# Mutating a minibinder against an SCP domain-containing protein

The target is an SCP domain-containing protein from Sphingomonadales.

Target sequence: MRTRNTVSFLLALAALLGACSAERPPWADGALVTERIPVGGAPQRLDNLSARILVLHNRERQAAGVAPLAWDRALAMSAAAYGPKLARIGQLRHSPGADRPGQGENLWMGTRDAYSVEEMIGGWINEKRIFRPGLFPDDVSRSGNWSDVAHYTQMIWPATTRIGCAVHKAGQWDYLICRYSPPGNVVGRRVP

Starting binder sequence: MKTNEELLKLLEYDEDGNLVKFGGNTVWYNEKDEDDPSILTAAVIVTDEDGKEFLEIIKLKKQ

Structure prediction before any mutation:
Amino acid sequence: MRTRNTVSFLLALAALLGACSAERPPWADGALVTERIPVGGAPQRLDNLSARILVLHNRERQAAGVAPLAWDRALAMSAAAYGPKLARIGQLRHSPGADRPGQGENLWMGTRDAYSVEEMIGGWINEKRIFRPGLFPDDVSRSGNWSDVAHYTQMIWPATTRIGCAVHKAGQWDYLICRYSPPGNVVGRRVP
Amino acid sequence: MKTNEELLKLLEYDEDGNLVKFGGNTVWYNEKDEDDPSILTAAVIVTDEDGKEFLEIIKLKKQ
């Protein structure tokens, strides 16, 4: 039997030490390691996926004057679960809204191991060329067709706060699936 | 080549203690490592002299 008579004191002391470090984040004085990854340089590379996807979204969001997204692991898991279903279909198809309640979705498909994640997202960002600020869907595309800019409008959707994505490899194809919450591309809302 | 102390000086924080910049570049990803909660992971975009972009992943481990 271990009767510890100082447990409360030790816990209080540990809490005080933790509280002292709360003046600044504990990692402010820690060891720092950096690594540089060329943008678009490694098609097979899937490491640091959340960071690579977030920086590209949030750079566009900053340029558009909207708040940054945060990564959501549950959204990423939801995206990953759709990959096998999408691969069985063999072409891009949005999952039914009932299968992703409260989630927006962007999809990309291309030749396996031929495109980096940055190039996949770059395809969505290129829609900015014909995007214009306005009411979704009728006013957001210089082409007159909202589907030509719908990936980009979701990327910069002001009310969206969370993102999670997965890459699925099947046969000769790579699929990028991104899920967003709250969903974007809501009729009658301004973008940005 | 920068020392750890020199690199730490490049970190900038907001009033709430969130990391917001590294080396003058906005931090776009700021999340604790899932496998090790003592590690904070952040990312910035850096452009070299030739205009080539790099993603710089920054990992901070609590001492």

Every structure and every effect on binding described here is computed, not measured.

## 1. W28N

W28N, in the binder's third strand, makes little difference to the calculation, so the starting design remains the current lead. Trp28 lies against target Val55, Asn58, Arg59 and Gln62. The smaller asparagine loses the last two but keeps the others, including a backbone hydrogen bond with Asn58, suggesting that the large indole ring is dispensable.

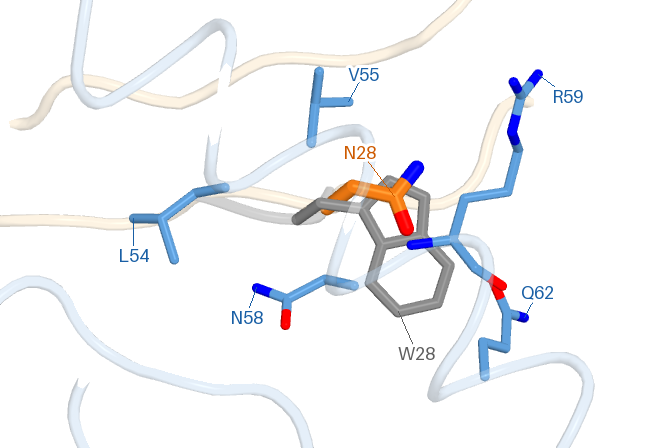
W28N (old side chain gray, new orange) beside target Leu54, Val55, Asn58, Arg59 and Gln62 (blue). Dashes in these pictures mark polar contacts in a single prediction; the text counts only contacts that most of the models share.

## 2. L8F

The first-helix mutation L8F is about neutral and is not kept. Leu8 touches only target Leu32, whereas phenylalanine also reaches Ala28, Gly30 and Ala31 as the binder shifts. Broader contact alone does not improve predicted binding.

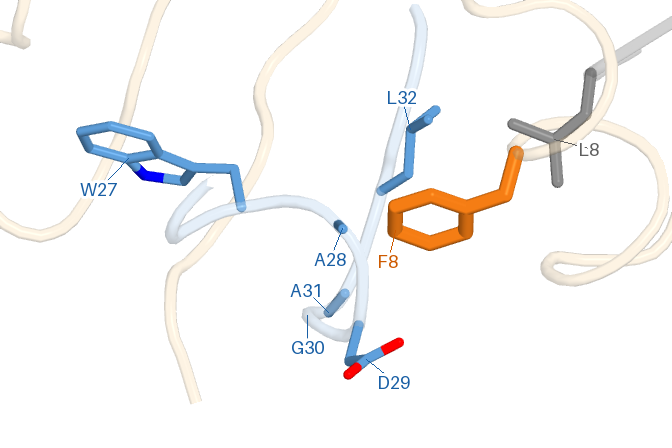
L8F beside the target segment from Trp27 to Leu32.

## 3. W28Y

W28Y is favored by the calculation and becomes the current lead. Tyrosine preserves tryptophan's contacts along the target helix and adds a hydrogen bond to target Gln62. An aromatic ring with a polar tip may suit this partly polar surface, offering reach that asparagine lacks. The gain comes despite binder Leu11 and Glu56 losing contact with target Leu32 and Thr34, respectively.

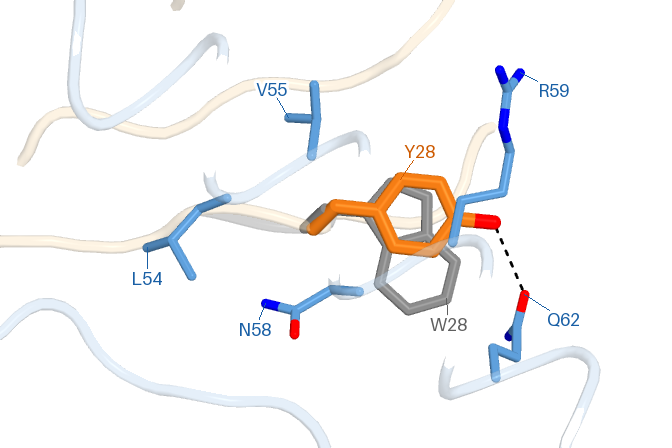
W28Y with target Val55, Asn58, Arg59 and Gln62.

## 4. L11G

The calculation disfavors L11G, and the lead is unchanged. Leu11, in the first strand, only grazes target Trp27, and glycine makes no lasting contact. So small a loss hardly explains the result, especially as binder Asn4 gains a hydrogen bond to target Gly30. Flexible glycine may instead loosen the binder's own strand.

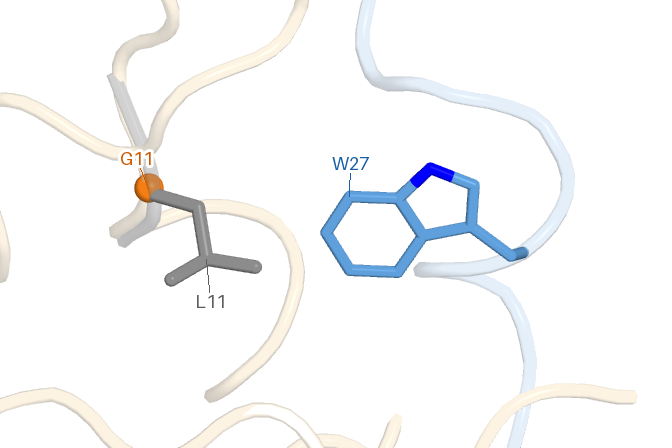
L11G near target Trp27.

## 5. L7I/S38I

The double mutant L7I/S38I is strongly disfavored and is discarded. In the lead, helical Leu7 rests against target Leu32, and loop residue Ser38 brushes target Trp27. The mutant cannot be placed reliably on the target, so its contacts are unknown. A β-branched residue in the helix or a hydrophobic one in the loop could be responsible.

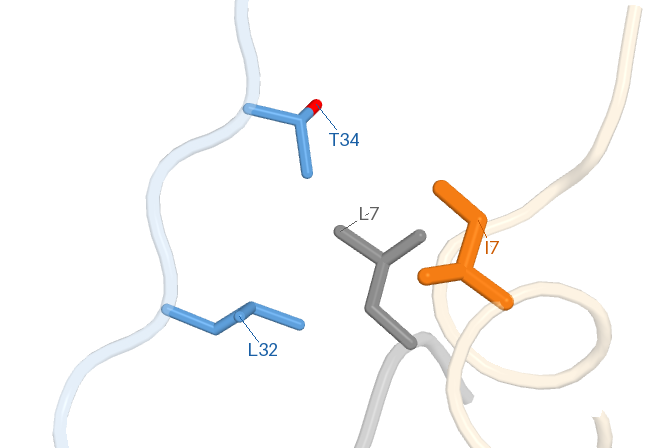
L7I near target Leu32 and Thr34, with the mutant superimposed on the lead's pose.

## 6. Y13F/Y29F

Y13F/Y29F, which removes two hydroxyl groups, is disfavored and set aside. In the first strand, Phe13 keeps target Pro25 but loses Trp27. In the third, Phe29 still meets target Ser50, Ala51 and Leu54 but cannot form tyrosine's hydrogen bond to Ser50. This mutant does not separate the two losses.

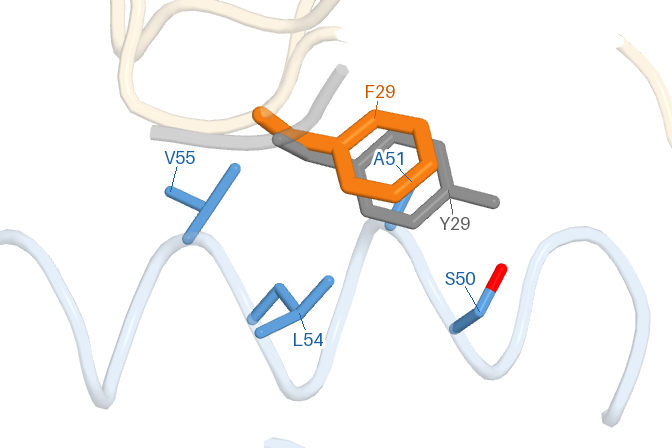
Y29F with target Ser50, Ala51, Leu54 and Val55.

## 7. L55Y

The calculation favors L55Y, which joins W28Y in the current lead. Position 55, in the fifth strand, keeps its backbone pairing with target Ile37 and its contacts with Arg52 and Val55. Tyrosine gives up target Ala51 but extends along Ile37, Pro38 and Val39 and hydrogen-bonds to Glu118. The site appears to suit a ring that covers nonpolar surface while delivering a hydroxyl to a carboxylate.

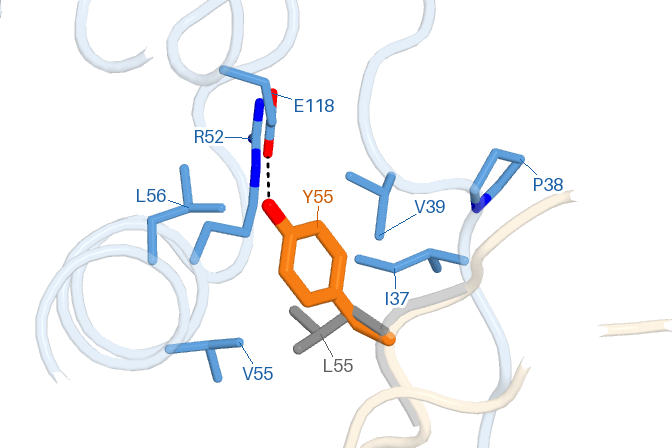
L55Y among target Ile37, Pro38, Val39, Arg52, Val55 and Glu118.

## 8. Y29F/F54Q

Y29F/F54Q is favored, and both mutations enter the current lead. Phe29 trades target Ser50 for Val55 while retaining Ala51 and Leu54, giving it wholly nonpolar partners. In the fifth strand, Gln54 keeps target Ile37 but loses phenylalanine's contacts with Arg36 and Pro38. Binder Glu56 gains a hydrogen bond to target Thr34, while binder Tyr28 loses its bond to Gln62. Y29F also appears in disfavored mutant 6, and neither mutation can be credited alone.

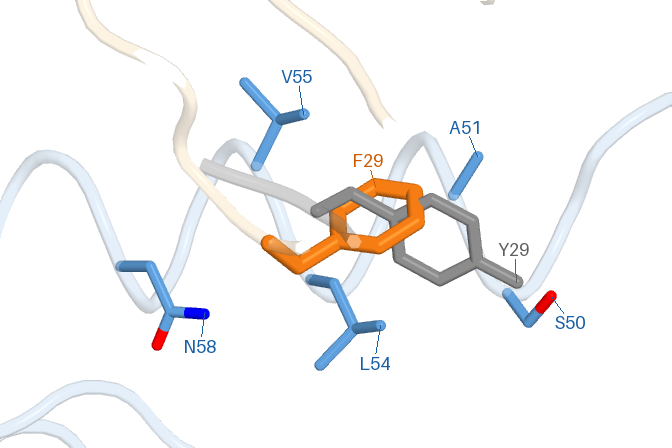
Y29F beside target Ser50, Ala51, Leu54, Val55 and Asn58.

## 9. E56Q

E56Q is strongly disfavored by the calculation and is dropped. Glu56, in the fifth strand, forms a salt bridge with target Arg36 and a hydrogen bond with Thr34. Glutamine still touches Arg36 but makes neither bond. Because the two side chains are nearly the same size, the negative charge is probably what matters.

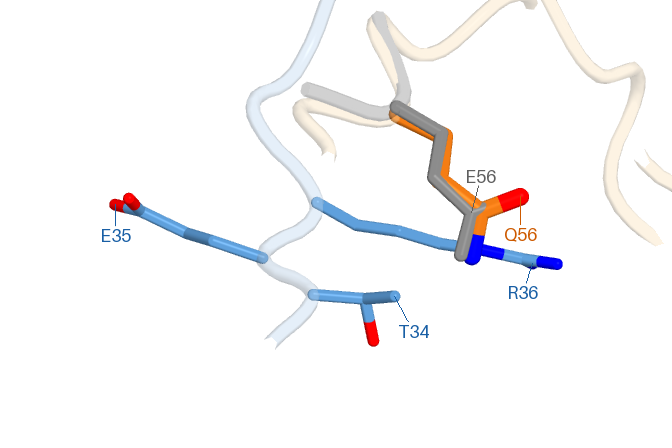
E56Q opposite target Thr34, Glu35 and Arg36.

## 10. Y55W

The calculation strongly disfavors Y55W, so tyrosine stays. Tyr55 fits between the target's strand and helices and hydrogen-bonds to target Glu118, whereas the mutant has no trustworthy binding arrangement. Tryptophan may be too bulky for the space, and it lacks the hydroxyl.

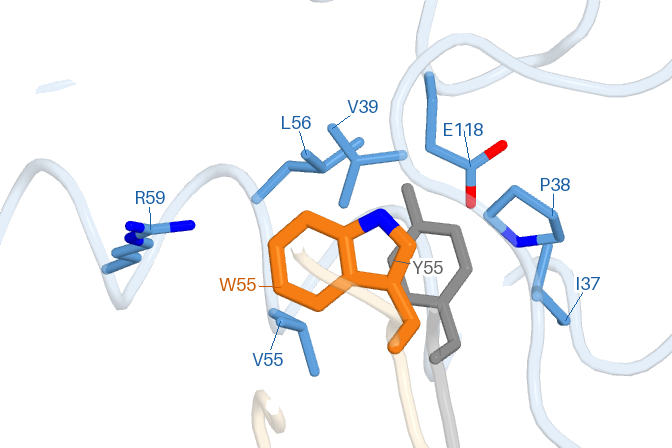
Y55W with target Ile37, Pro38, Val39, Val55, Arg59 and Glu118.

## 11. L19A/E31I

L19A/E31I is disfavored and is not carried forward. Loop position 19 has no persistent target contact in either form. Glu31, in the third strand, touches target Ala70 and hydrogen-bonds to the backbone of Trp71. Isoleucine cannot make that bond and settles against target Ser50, Ala51, Leu54 and Trp71. The binder moves, and its Tyr28 loses the backbone bond with target Asn58. Losing a polar anchor may be the cause, though L19A could also affect the fold.

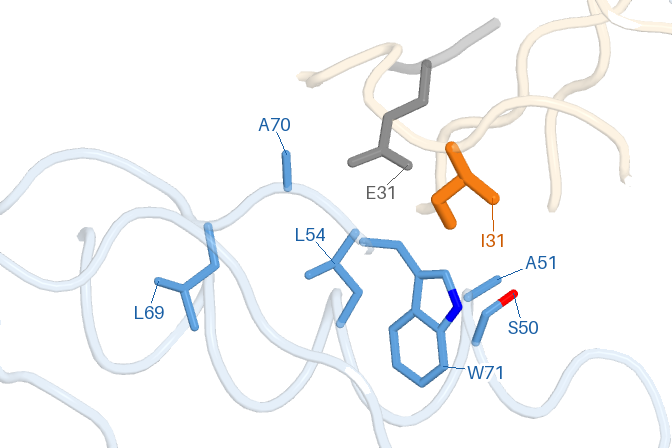
E31I among target Ser50, Ala51, Leu54, Ala70 and Trp71.

## 12. F29V/L60F

F29V/L60F comes out about level with the current lead, which is retained. Val29 keeps target Leu54 and Val55 but loses Ala51, while Phe60, in the fifth strand, keeps target Leu32 but loses Trp27. Binder Glu56 and Lys61 lose hydrogen bonds to the target. New contacts, including binder Ile39 with target Trp27, may compensate.

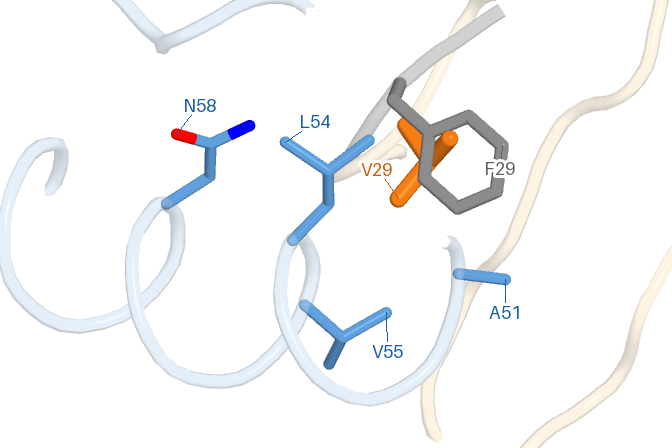
F29V beside target Ala51, Leu54, Val55 and Asn58.

## 13. Y13L

The calculation is essentially indifferent to Y13L, and the lead stands. Tyr13 lies against target Pro25 and Trp27, and leucine holds neither. The binder shifts, bringing its Ile58 against target Thr34. The ring's contacts seem dispensable in this background.

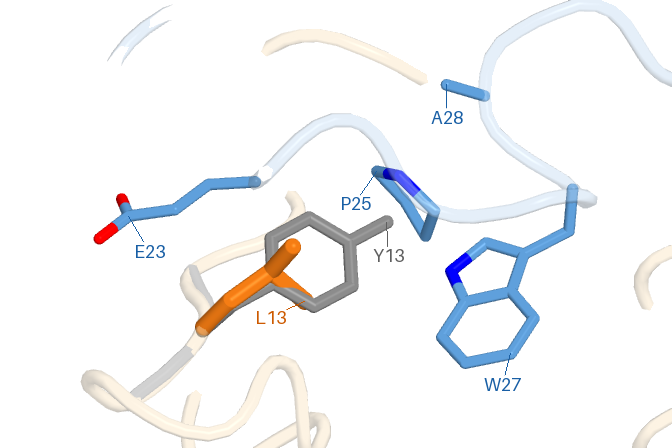
Y13L near target Glu23, Pro25, Trp27 and Ala28.

## 14. E34N

The loop mutation E34N is disfavored and is not adopted. Asparagine still touches target Arg73 but loses glutamate's salt bridge to it. Neighboring binder Asp35 pairs with the arginine instead, apparently without making up the loss, so the placement of the charge may matter.

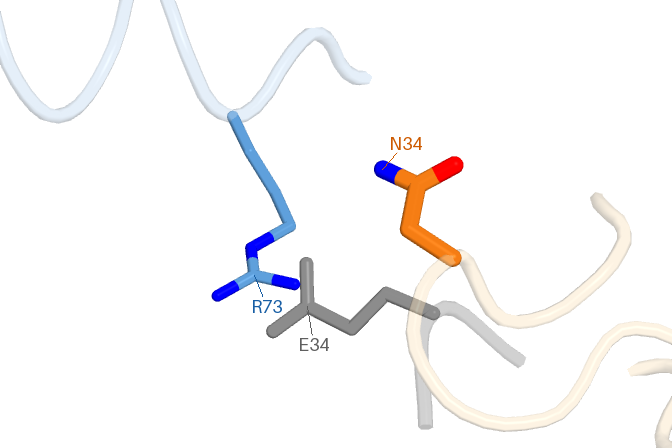
E34N beside target Arg73.

## 15. L40I/Y55L

L40I/Y55L is strongly disfavored, leaving the lead as it is. In the fourth strand, Ile40 loses leucine's contact with target Trp27. Leu55 keeps the backbone pairing with target Ile37 but gives up Pro38, Val39 and the hydrogen bond to Glu118. The binder shifts, and its Tyr13 and Leu60 also leave Trp27. A cost from reversing L55Y would agree with mutant 7.

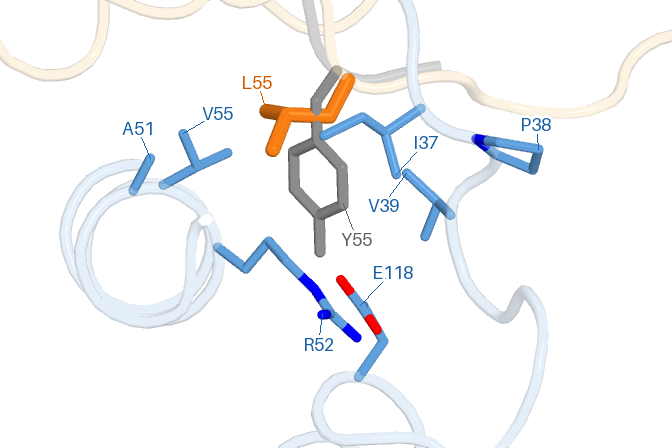
Y55L among target Ile37, Pro38, Val39, Arg52, Val55 and Glu118.

## 16. L40I

L40I alone is about neutral and is not kept. Position 40 again loses target Trp27, and the binder again shifts, without a clear penalty. The large loss in mutant 15 therefore probably comes from Y55L, alone or in combination with L40I.

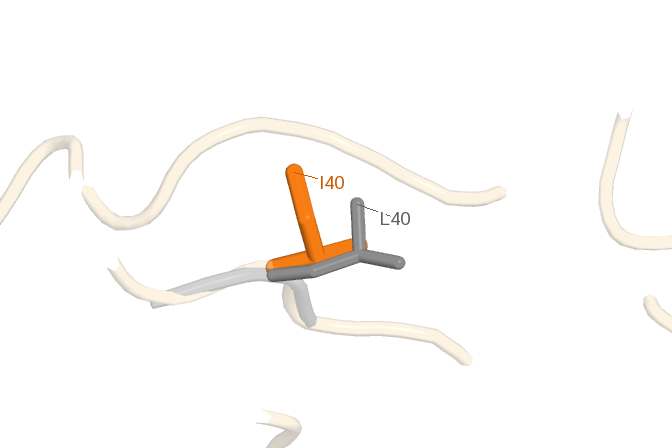
L40I with the earlier binder superimposed on the new pose and no target residue near enough to draw.

## 17. N4D/L7F

The calculation strongly disfavors N4D/L7F, and both first-helix mutations are discarded. Asn4 hydrogen-bonds to the backbone of target Gly30 and Leu32, whereas aspartate, lacking the amide donor, makes no stable contact. Position 7 moves from target Leu32 to Gly30, and the shifted binder's Leu8, Leu11 and Phe22 also lose Leu32. Either mutation could have disrupted this hydrophobic cluster.

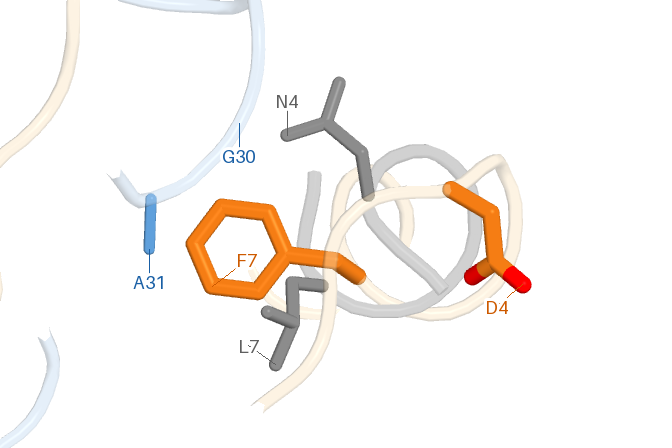
N4D/L7F near target Gly30 and Ala31, with the earlier binder superimposed on the new pose.

## 18. Q54E

Q54E leaves predicted binding about the same and does not replace the lead. Glutamate keeps the contact with target Ile37 and adds a salt bridge to Arg36, while binder Lys62 loses target Pro26. Since Arg36 already pairs with binder Glu56, a second carboxylate may add little.

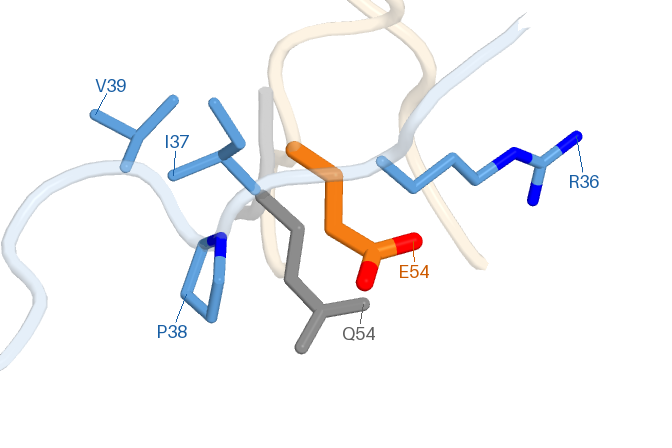
Q54E beside target Arg36, Ile37, Pro38 and Val39.

## The final design and the target's preferences

The best design is mutant 8, carrying W28Y/Y29F/F54Q/L55Y. The calculation strongly favors it over the starting binder and predicts its interface with confidence.

Final binder sequence: MKTNEELLKLLEYDEDGNLVKFGGNTVYFNEKDEDDPSILTAAVIVTDEDGKEQYEIIKLKKQ

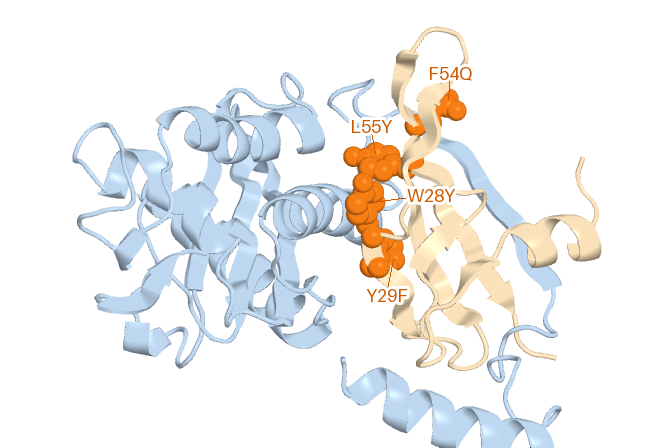
The final complex, with the target pale blue, the binder pale orange and the mutated side chains as orange spheres.

The predictions favor a binder whose fifth strand pairs with the target backbone from Ala31 to Val39, through binder positions 53, 55, 57, 59 and 61. On that strand they prefer tyrosine at 55, reaching target Glu118, and glutamate at 56, engaging target Arg36 and Thr34. Against the target helix, tyrosine fares best of the residues tried at binder position 28, while 29 accepts a nonpolar side chain in some combinations. Binder Glu34 supplies a charged partner for target Arg73.

Less directly, the double mutants support keeping binder Asn4 and Glu31 as hydrogen-bond partners for the target backbone, and Leu7 in the cluster around target Leu32. The predictions argue against tryptophan or leucine at binder position 55, neutral amides at 34 or 56, and glycine at 11. Extra contacts at 8 or 54 bring no clear computed benefit.